# A helical minibinder against a GNAT family acetyltransferase

The target is a GNAT family N-acetyltransferase from Chloroflexota, possibly a single domain of it.

Target sequence: MENWTTRQATADDKEFLYALNRAAYTDLVRRQFGAWDDAWQRSYFEKKWDPQKYEIVEQAGQRIGALSVSRTTAEVRIVEIQLLPAFQGRGIGTELLQREFRHADVLGLPVRLQVLRENRARALYERLGFRVYGETGTHFLMERHNK

Starting binder: EVVFVESFQNEPLYEFFSFMKKFKELESKMTKEDKREYKRLKEAFKESADDEEAQEEVLEQFRRLIKRVREAD

Structure prediction before any mutation:
Amino acid sequence: MENWTTRQATADDKEFLYALNRAAYTDLVRRQFGAWDDAWQRSYFEKKWDPQKYEIVEQAGQRIGALSVSRTTAEVRIVEIQLLPAFQGRGIGTELLQREFRHADVLGLPVRLQVLRENRARALYERLGFRVYGETGTHFLMERHNK
Amino acid sequence: EVVFVESFQNEPLYEFFSFMKKFKELESKMTKEDKREYKRLKEAFKESADDEEAQEEVLEQFRRLIKRVREAD
């Protein structure tokens, strides 16, 4: 079990969140859509980003990732879950999802997410109990029902 | 230990990326006016990043432009 914590993001986390987004998605976006334009992507991020929607994942005083969860009366939705490459493959993402599973189970709600069609994380989500229930032109829609 | 890779929930952005790929393939069929409109729509999409309704209107304009370019004589 990894010793990580989360905290609410602030405006001071903007550059970290941008760097994290870029590190997590560049190869996937190139693979699925053929290109990544750094300048355009930076401008889009700056226009859209909102620190109130993110938790920062920390380990030993260092920022290592981010989590965005939307909770309604109908669902717990994993909006984004991102880890720096050096911190992937250690079970931290699984632990973050399992925290959200425990919260959703107490509330009797499903957990839902969307995953890009070419994102390898689909296999992880299936192993954690998610099943595909729909799709868009770009994403699979996945859900895990409460126990 | 399972390698974890994030989910991403911004379908308008990824539809936009799909259009960028399609316009690259259609570039030789695009008139000067088509390329000008494409550039305008690309900027408009970026500027509407925080306005879901405005983004959907821009995406609809992209769909119309693609159809027009593909169907040109």

The 73-residue binder has an N-terminal loop followed by three helices. The loop runs past target Tyr25 and the strands bearing Val79 and Gln114. Helix 1 lies against target Phe33 and Trp40, and helix 2 against Trp40 and Tyr44.

All structures and changes in binding described here are computed, not measured. Each step mutates the incumbent, the best design so far, which is replaced only when a variant ranks above it.

## Step 1: Phe4Glu and Glu6Phe

In the loop, Phe4 contacts target Ile81, Gly93 and Leu124, while Glu6 hydrogen-bonds to target Tyr25 and Asn119. With both mutations, the predicted association seems to hold. Glu4 meets target Gln88, and Phe6 only grazes the surface, suggesting that the original contacts are replaceable. The starting design remains the incumbent.

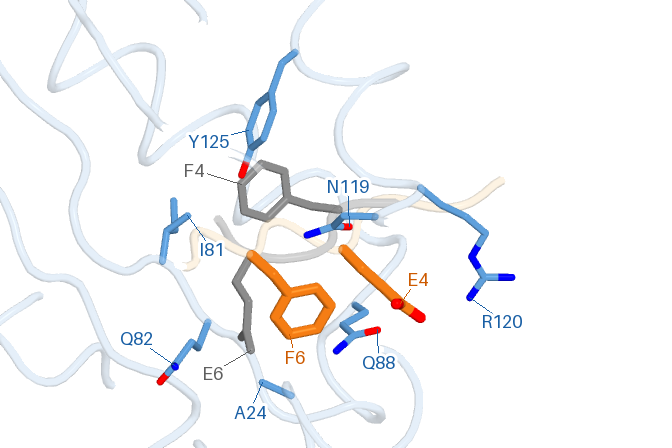
Phe4Glu and Glu6Phe near target Ile81, Gln88 and Asn119, with old side chains gray, new ones orange and target residues blue. These views use one predicted model apiece and draw its polar contacts as dashes; the description keeps to bonds found in a majority of the models.

## Step 2: Glu1His and Val2Thr

Glu1 touches target Gly89 and hydrogen-bonds to the Arg90 backbone; Val2 rests on target Leu124 and Arg127. In the prediction, the variant performs like the incumbent and is set aside. Both new residues merely brush target Gly89, so the chain's tip probably contributes little.

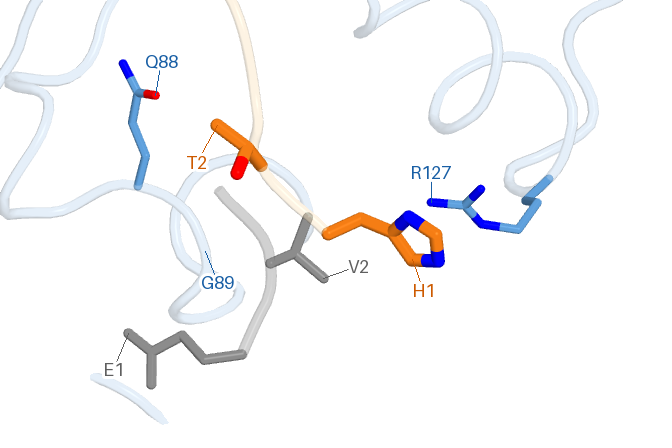
Glu1His and Val2Thr near target Gly89 and Arg127, with the old binder laid onto the new pose.

## Step 3: Phe8Arg and Lys21Arg

Phe8 lies against target Tyr25 and Glu80, and Lys21, in helix 1, against target Phe33. The variant likely ranks alongside the incumbent, which stays. Arg8 forms a salt bridge with target Glu80 and Arg21 shifts to target Gln32, an apparently even trade.

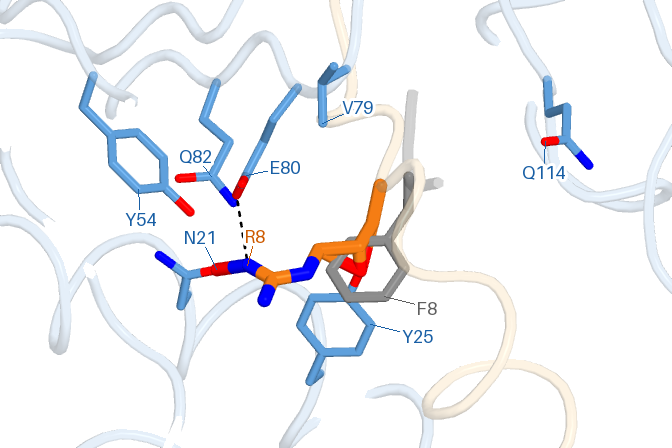
Phe8Arg beside target Tyr25 and Glu80.

## Step 4: Glu6Leu and Lys46Ala

Glu6 hydrogen-bonds to target Tyr25 and Asn119, while Lys46, in helix 2, lies across target Trp40, Ser43 and Tyr44. The computed verdict is unchanged binding, so neither mutation is kept. Leu6 contacts target Ala24 and Tyr25, and Ala46 reaches only Trp40. Neither original charge appears essential.

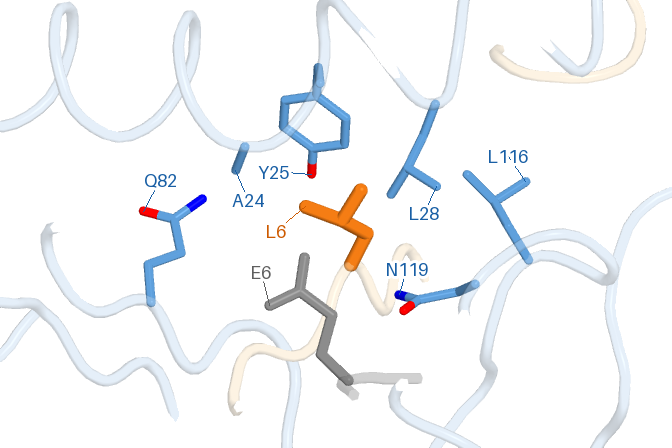
Glu6Leu near target Ala24 and Tyr25, with the old binder laid onto the new pose.

## Step 5: Glu11Met and Ala49Gly

Glu11 touches target Thr136, and Ala49, just beyond helix 2, nestles against target Tyr44, Lys47 and Lys48. Predicted affinity goes down, and the pair is dropped. The variant cannot be placed reliably on the target. Glycine removes a methyl group and loosens the backbone, but losing the glutamate could equally be responsible.

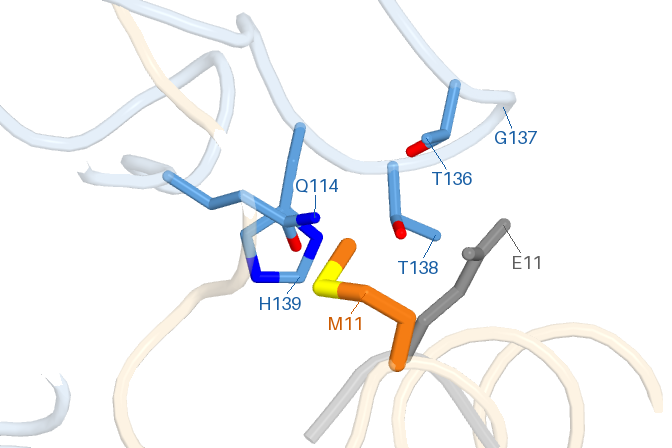
Glu11Met near target Thr136 and Thr138, with the variant laid onto the earlier design's pose.

## Step 6: Phe17Leu and Lys24Arg

In helix 1, Phe17 contacts target Val29, Phe33 and Gln41, whereas Lys24 has no stable partner. The modelled association seems to improve, and this variant becomes the incumbent. Leu17 retains only target Phe33, which binder Ser18 now also touches, and Arg24 hydrogen-bonds to the Phe33 backbone. A smaller side chain may seat the helix better, or arginine may secure it; the two effects cannot be separated.

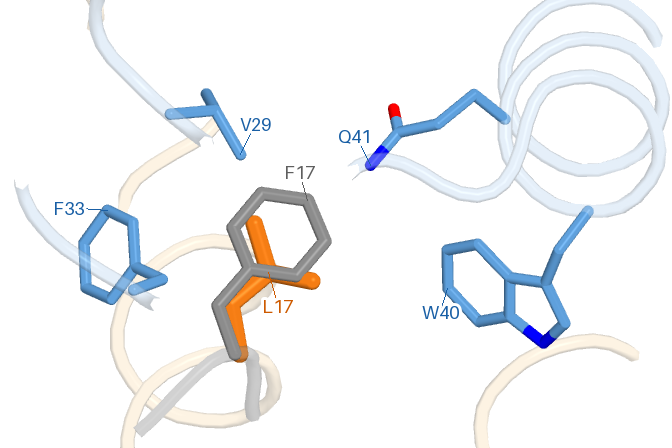
Phe17Leu among target Val29, Phe33, Trp40 and Gln41.

## Step 7: Val3Gly and Phe62Leu

Val3 leans on target Gln88, while Phe62, in helix 3, makes no lasting target contact. The variant is predicted to perform like the incumbent and is not adopted. Gly3 hardly reaches target Gln88 and Leu62 stays outside the interface, so both positions seem peripheral.

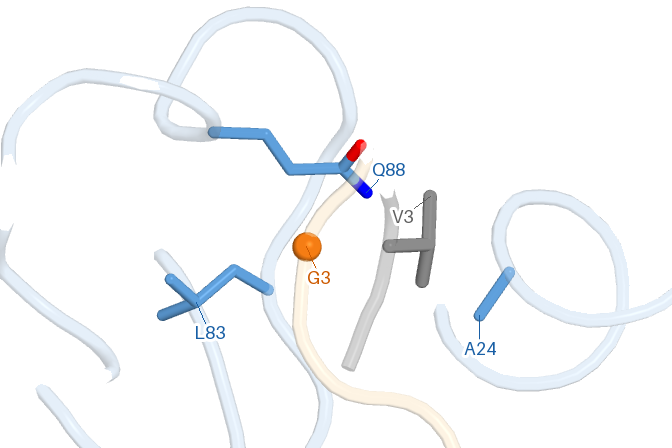
Val3Gly near target Gln88.

## Step 8: Glu11Leu and Arg24Gln

Glu11 skims target Gln114 and Thr136, and Arg24 bonds to the target's Phe33 backbone. The variant likely ranks below the incumbent and is discarded. No dependable pose emerges, as in the earlier step with a hydrophobic residue at position 11. That position may need polarity, although the loss of Arg24 could also explain this result.

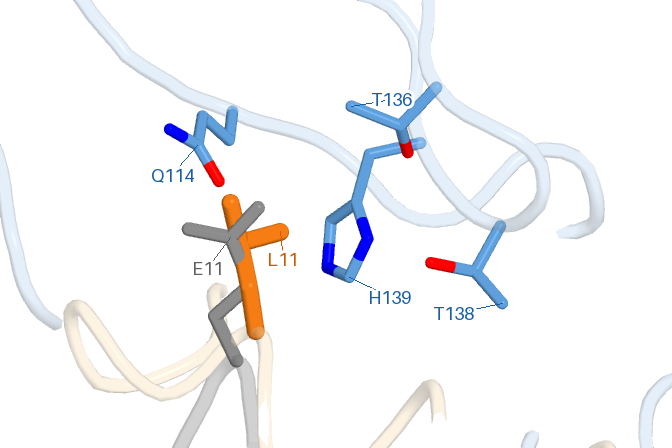
Glu11Leu near target Gln114 and Thr136.

## Step 9: Lys46Leu

In the incumbent, Lys46 touches only target Trp40. The computed verdict is improved binding, and Leu46 is carried forward. It spans target Trp40, Ser43, Tyr44 and Lys47. A branched hydrocarbon probably covers this aromatic patch better than a flexible, charged lysine, while the alanine tried earlier is too short to span it.

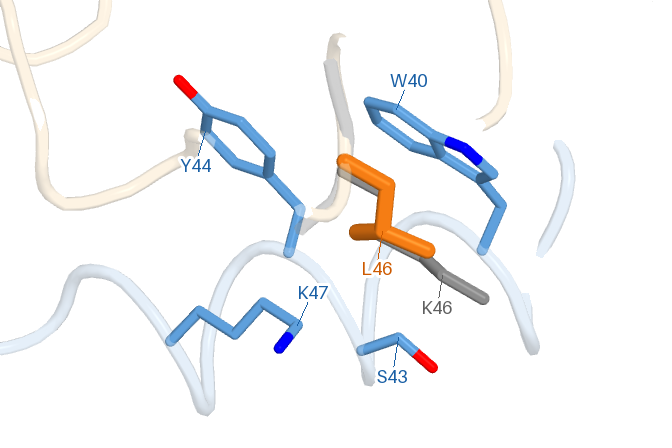
Lys46Leu against target Trp40, Ser43, Tyr44 and Lys47.

## Step 10: Phe16His

Phe16, in helix 1, rests against target Trp40. Predicted affinity falls, so phenylalanine stays. His16 touches the same tryptophan, but its smaller, more polar ring is likely costlier to bury and a poorer partner for the indole.

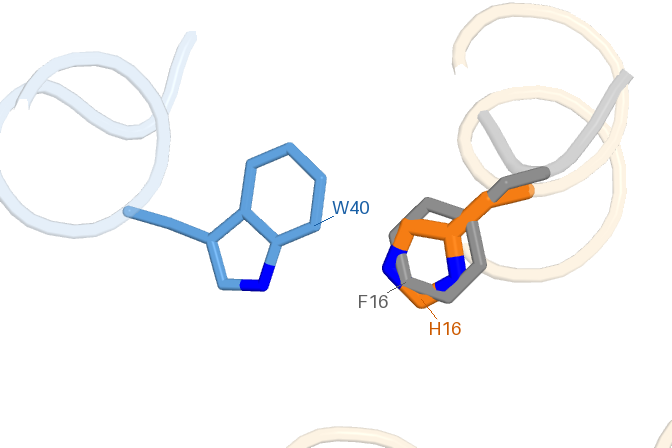
Phe16His beside target Trp40.

## Step 11: Arg24Val and Leu46Tyr

Arg24 holds the target's Phe33 backbone, and Leu46 covers the patch around target Trp40 and Tyr44. The modelled association seems to deteriorate sharply, and the incumbent stands. Val24 loses the hydrogen bond, while Tyr46 touches the same residues as leucine. The missing bond is a plausible cause, though the bulkier tyrosine may also fit poorly.

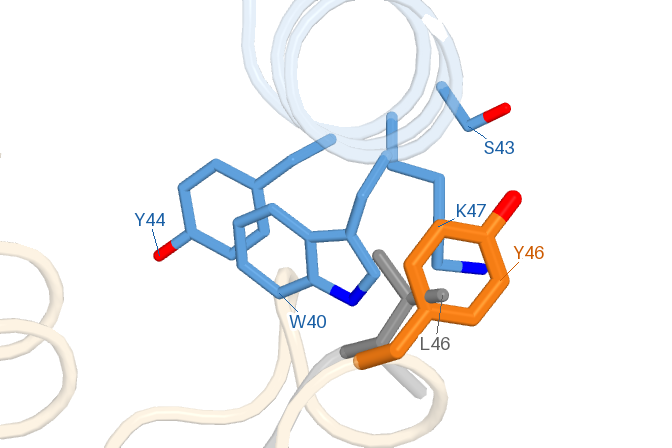
Leu46Tyr against target Trp40, Ser43, Tyr44 and Lys47.

## Step 12: Phe4Leu

Phe4 now makes only glancing contact with target Ile81, Gln82, Ala121 and Tyr125. The variant is expected to perform like the incumbent, so Phe4 remains. Leu4 settles against target Ile81, Gly93 and Tyr125, yet closer packing in this apparently mobile segment brings no evident benefit.

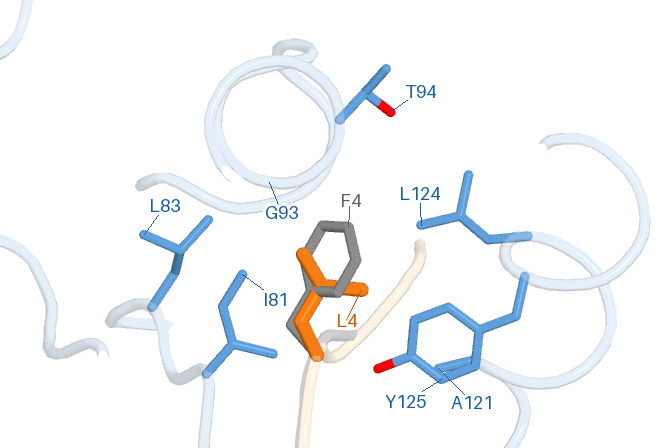
Phe4Leu near target Ile81, Gly93 and Tyr125.

## Step 13: Ser7Asn and Glu15Thr

Ser7 hydrogen-bonds to target Tyr25, Val79 and Glu80, while Glu15, in helix 1, grazes target Thr138. The variant likely ranks level with the incumbent and is not retained. Asn7 keeps the backbone pairing with target Val79, which may suffice, and Thr15 remains marginal.

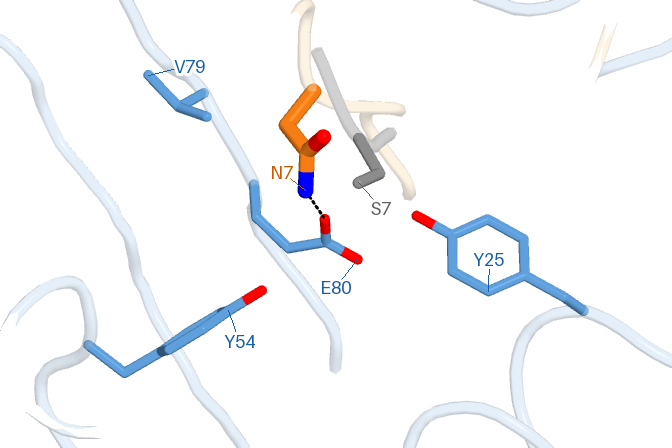
Ser7Asn near target Tyr25, Val79 and Glu80.

## Step 14: Glu6Ser and Phe8Tyr

Glu6 lies loosely near several target residues, including Glu80 and Gln114, and Phe8 contacts target Arg77, Val79 and Gln114. The predicted verdict is stronger binding, making this the incumbent. Ser6 pairs backbone to backbone with target Gln114, against which Tyr8 also rests. A small, neutral serine may let the loop approach the strand, but tyrosine's share is unknown.

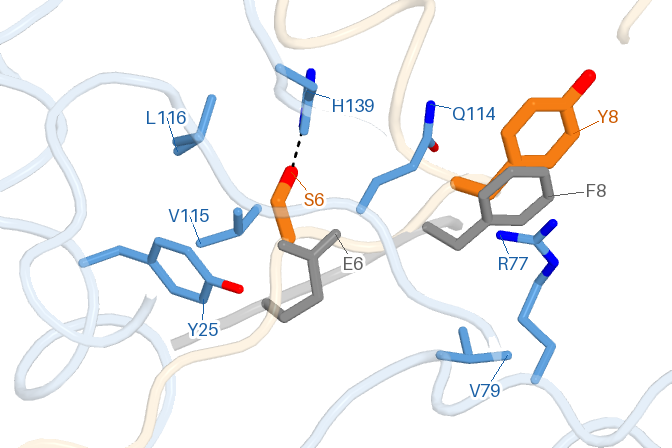
Glu6Ser and Phe8Tyr near target Arg77, Val79 and Gln114.

## Step 15: Glu47Asp

Binder Glu47, in helix 2, only just reaches target Lys47. Predicted affinity stays the same, and glutamate is retained. Asp47 keeps both the charge and the faint contact, so side-chain length seems unimportant here.

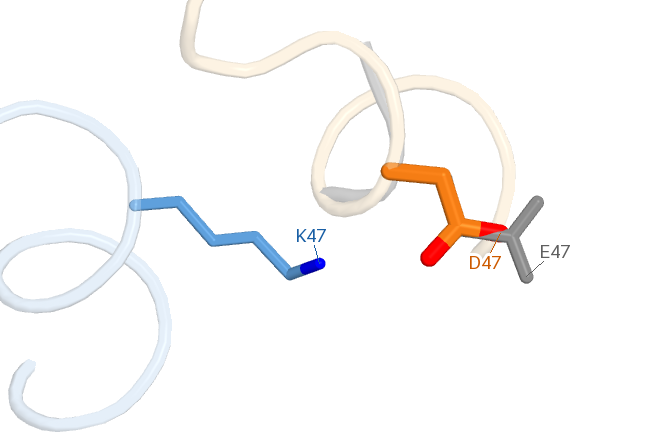
Glu47Asp opposite target Lys47.

## Step 16: Phe19Leu and Asp50Asn

Phe19, in helix 1, has no consistent target contact, and Asp50, after helix 2, brushes target Lys47. The computed association seems to improve, and both mutations enter the incumbent. Asn50 hydrogen-bonds to the target's Lys47 backbone, plausibly because an amide can donate to a carbonyl where a carboxylate cannot. Binder Lys42 also gains a salt bridge with target Asp37 and contact with Trp40. Leu19 stays off the interface but could help indirectly.

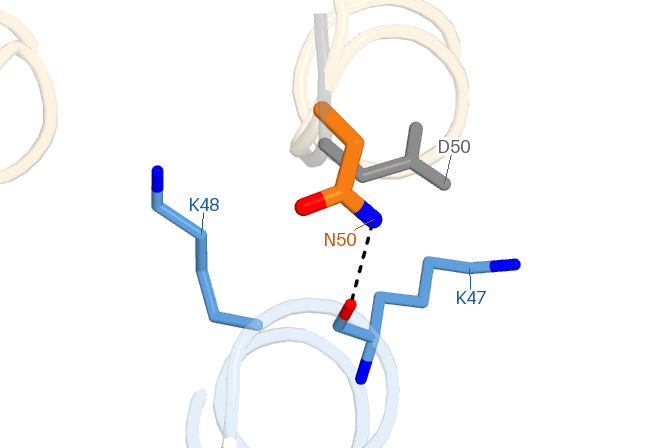
Asp50Asn near target Lys47 and Lys48.

## Step 17: Val5Tyr and Leu13Pro

Val5 sits on target Ala24 and Tyr25, and Leu13, early in helix 1, bridges target Trp40 and Tyr44. The variant is predicted to underperform the incumbent and is dropped. Tyr5 adds contacts, including backbone pairing with target Ile81, but Pro13 loses Trp40. That loss, or proline's constraint on the helix, may outweigh the additions.

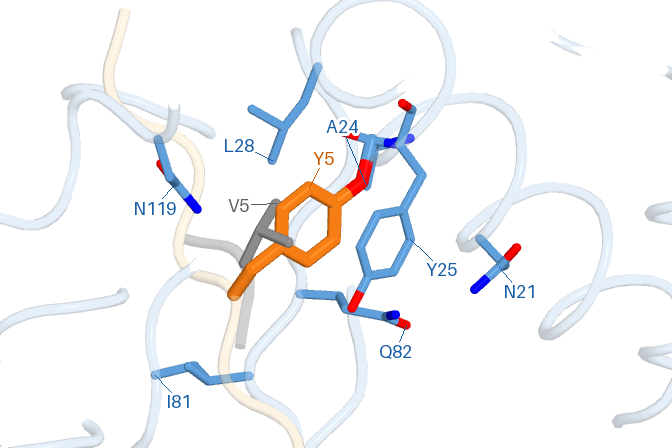
Val5Tyr near target Ala24, Tyr25 and Ile81.

## Step 18: Glu47Leu and Asn50Gln

Binder Glu47 now forms a salt bridge with target Lys47, whose backbone bonds to Asn50. The variant likely ranks alongside the incumbent, which stays. Leu47 gives up the bridge, while Gln50 preserves the hydrogen bond, suggesting that the bridge is dispensable and either amide serves.

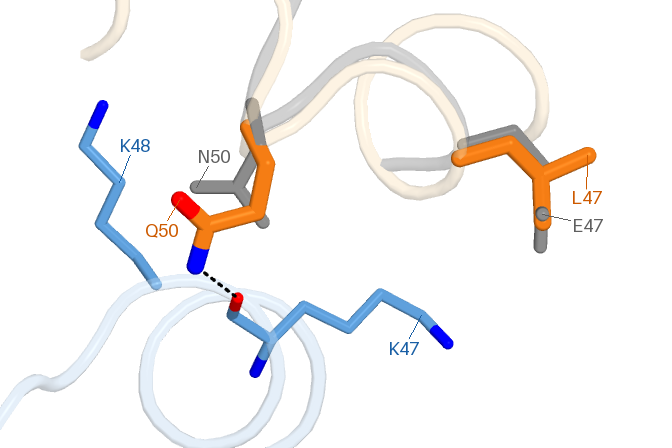
Asn50Gln and Glu47Leu near target Lys47 and Lys48.

## Step 19: Ser7Ile and Leu13Pro

Ser7 now touches target His139, and Leu13 spans target Trp40 and Tyr44. The computed verdict is reduced binding, and neither mutation is kept. Ile7 moves to target Val79, and Pro13 again loses Trp40. Proline is the common suspect in this step and step 17, although it is never tested alone.

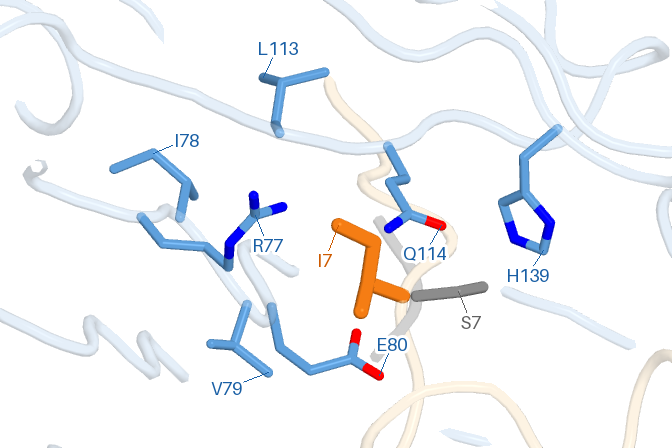
Ser7Ile near target Val79 and His139.

## What the target wants from a binder

The best design is the incumbent from step 16, predicted to bind far better than the start, with a confidently modelled interface. It carries Glu6Ser, Phe8Tyr, Phe17Leu, Phe19Leu, Lys24Arg, Lys46Leu and Asp50Asn.

Final binder: EVVFVSSYQNEPLYEFLSLMKKFRELESKMTKEDKREYKRLKEAFLESANDEEAQEEVLEQFRRLIKRVREAD

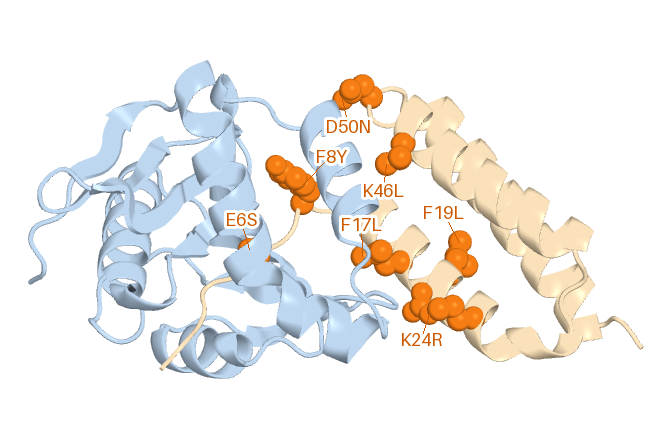
The final complex, with the target pale blue, the binder pale orange and side chains that differ from the start as orange spheres.

The predictions favor hydrophobic cover for target Trp40 and Tyr44, supplied by binder Leu13, Phe16, Phe45 and Leu46. Single mutations support positions 16 and 46 most directly. Binder Tyr14 and Leu17 cover target Phe33.

Around this core, they favor side chains that can donate hydrogen bonds to the target's backbone: arginine at binder position 24 for Phe33, and an amide at 50 for Lys47. In the loop, Ser6 with Tyr8 is preferred beside the strands bearing target Val79 and Gln114, while positions 1 to 4 tolerate varied chemistry.

The predictions argue against histidine at binder position 16. Less certainly, because these mutations come only in pairs, they disfavor proline at 13, hydrophobic residues at 11, glycine at 49, tyrosine at 46, and glutamine or valine in place of Arg24.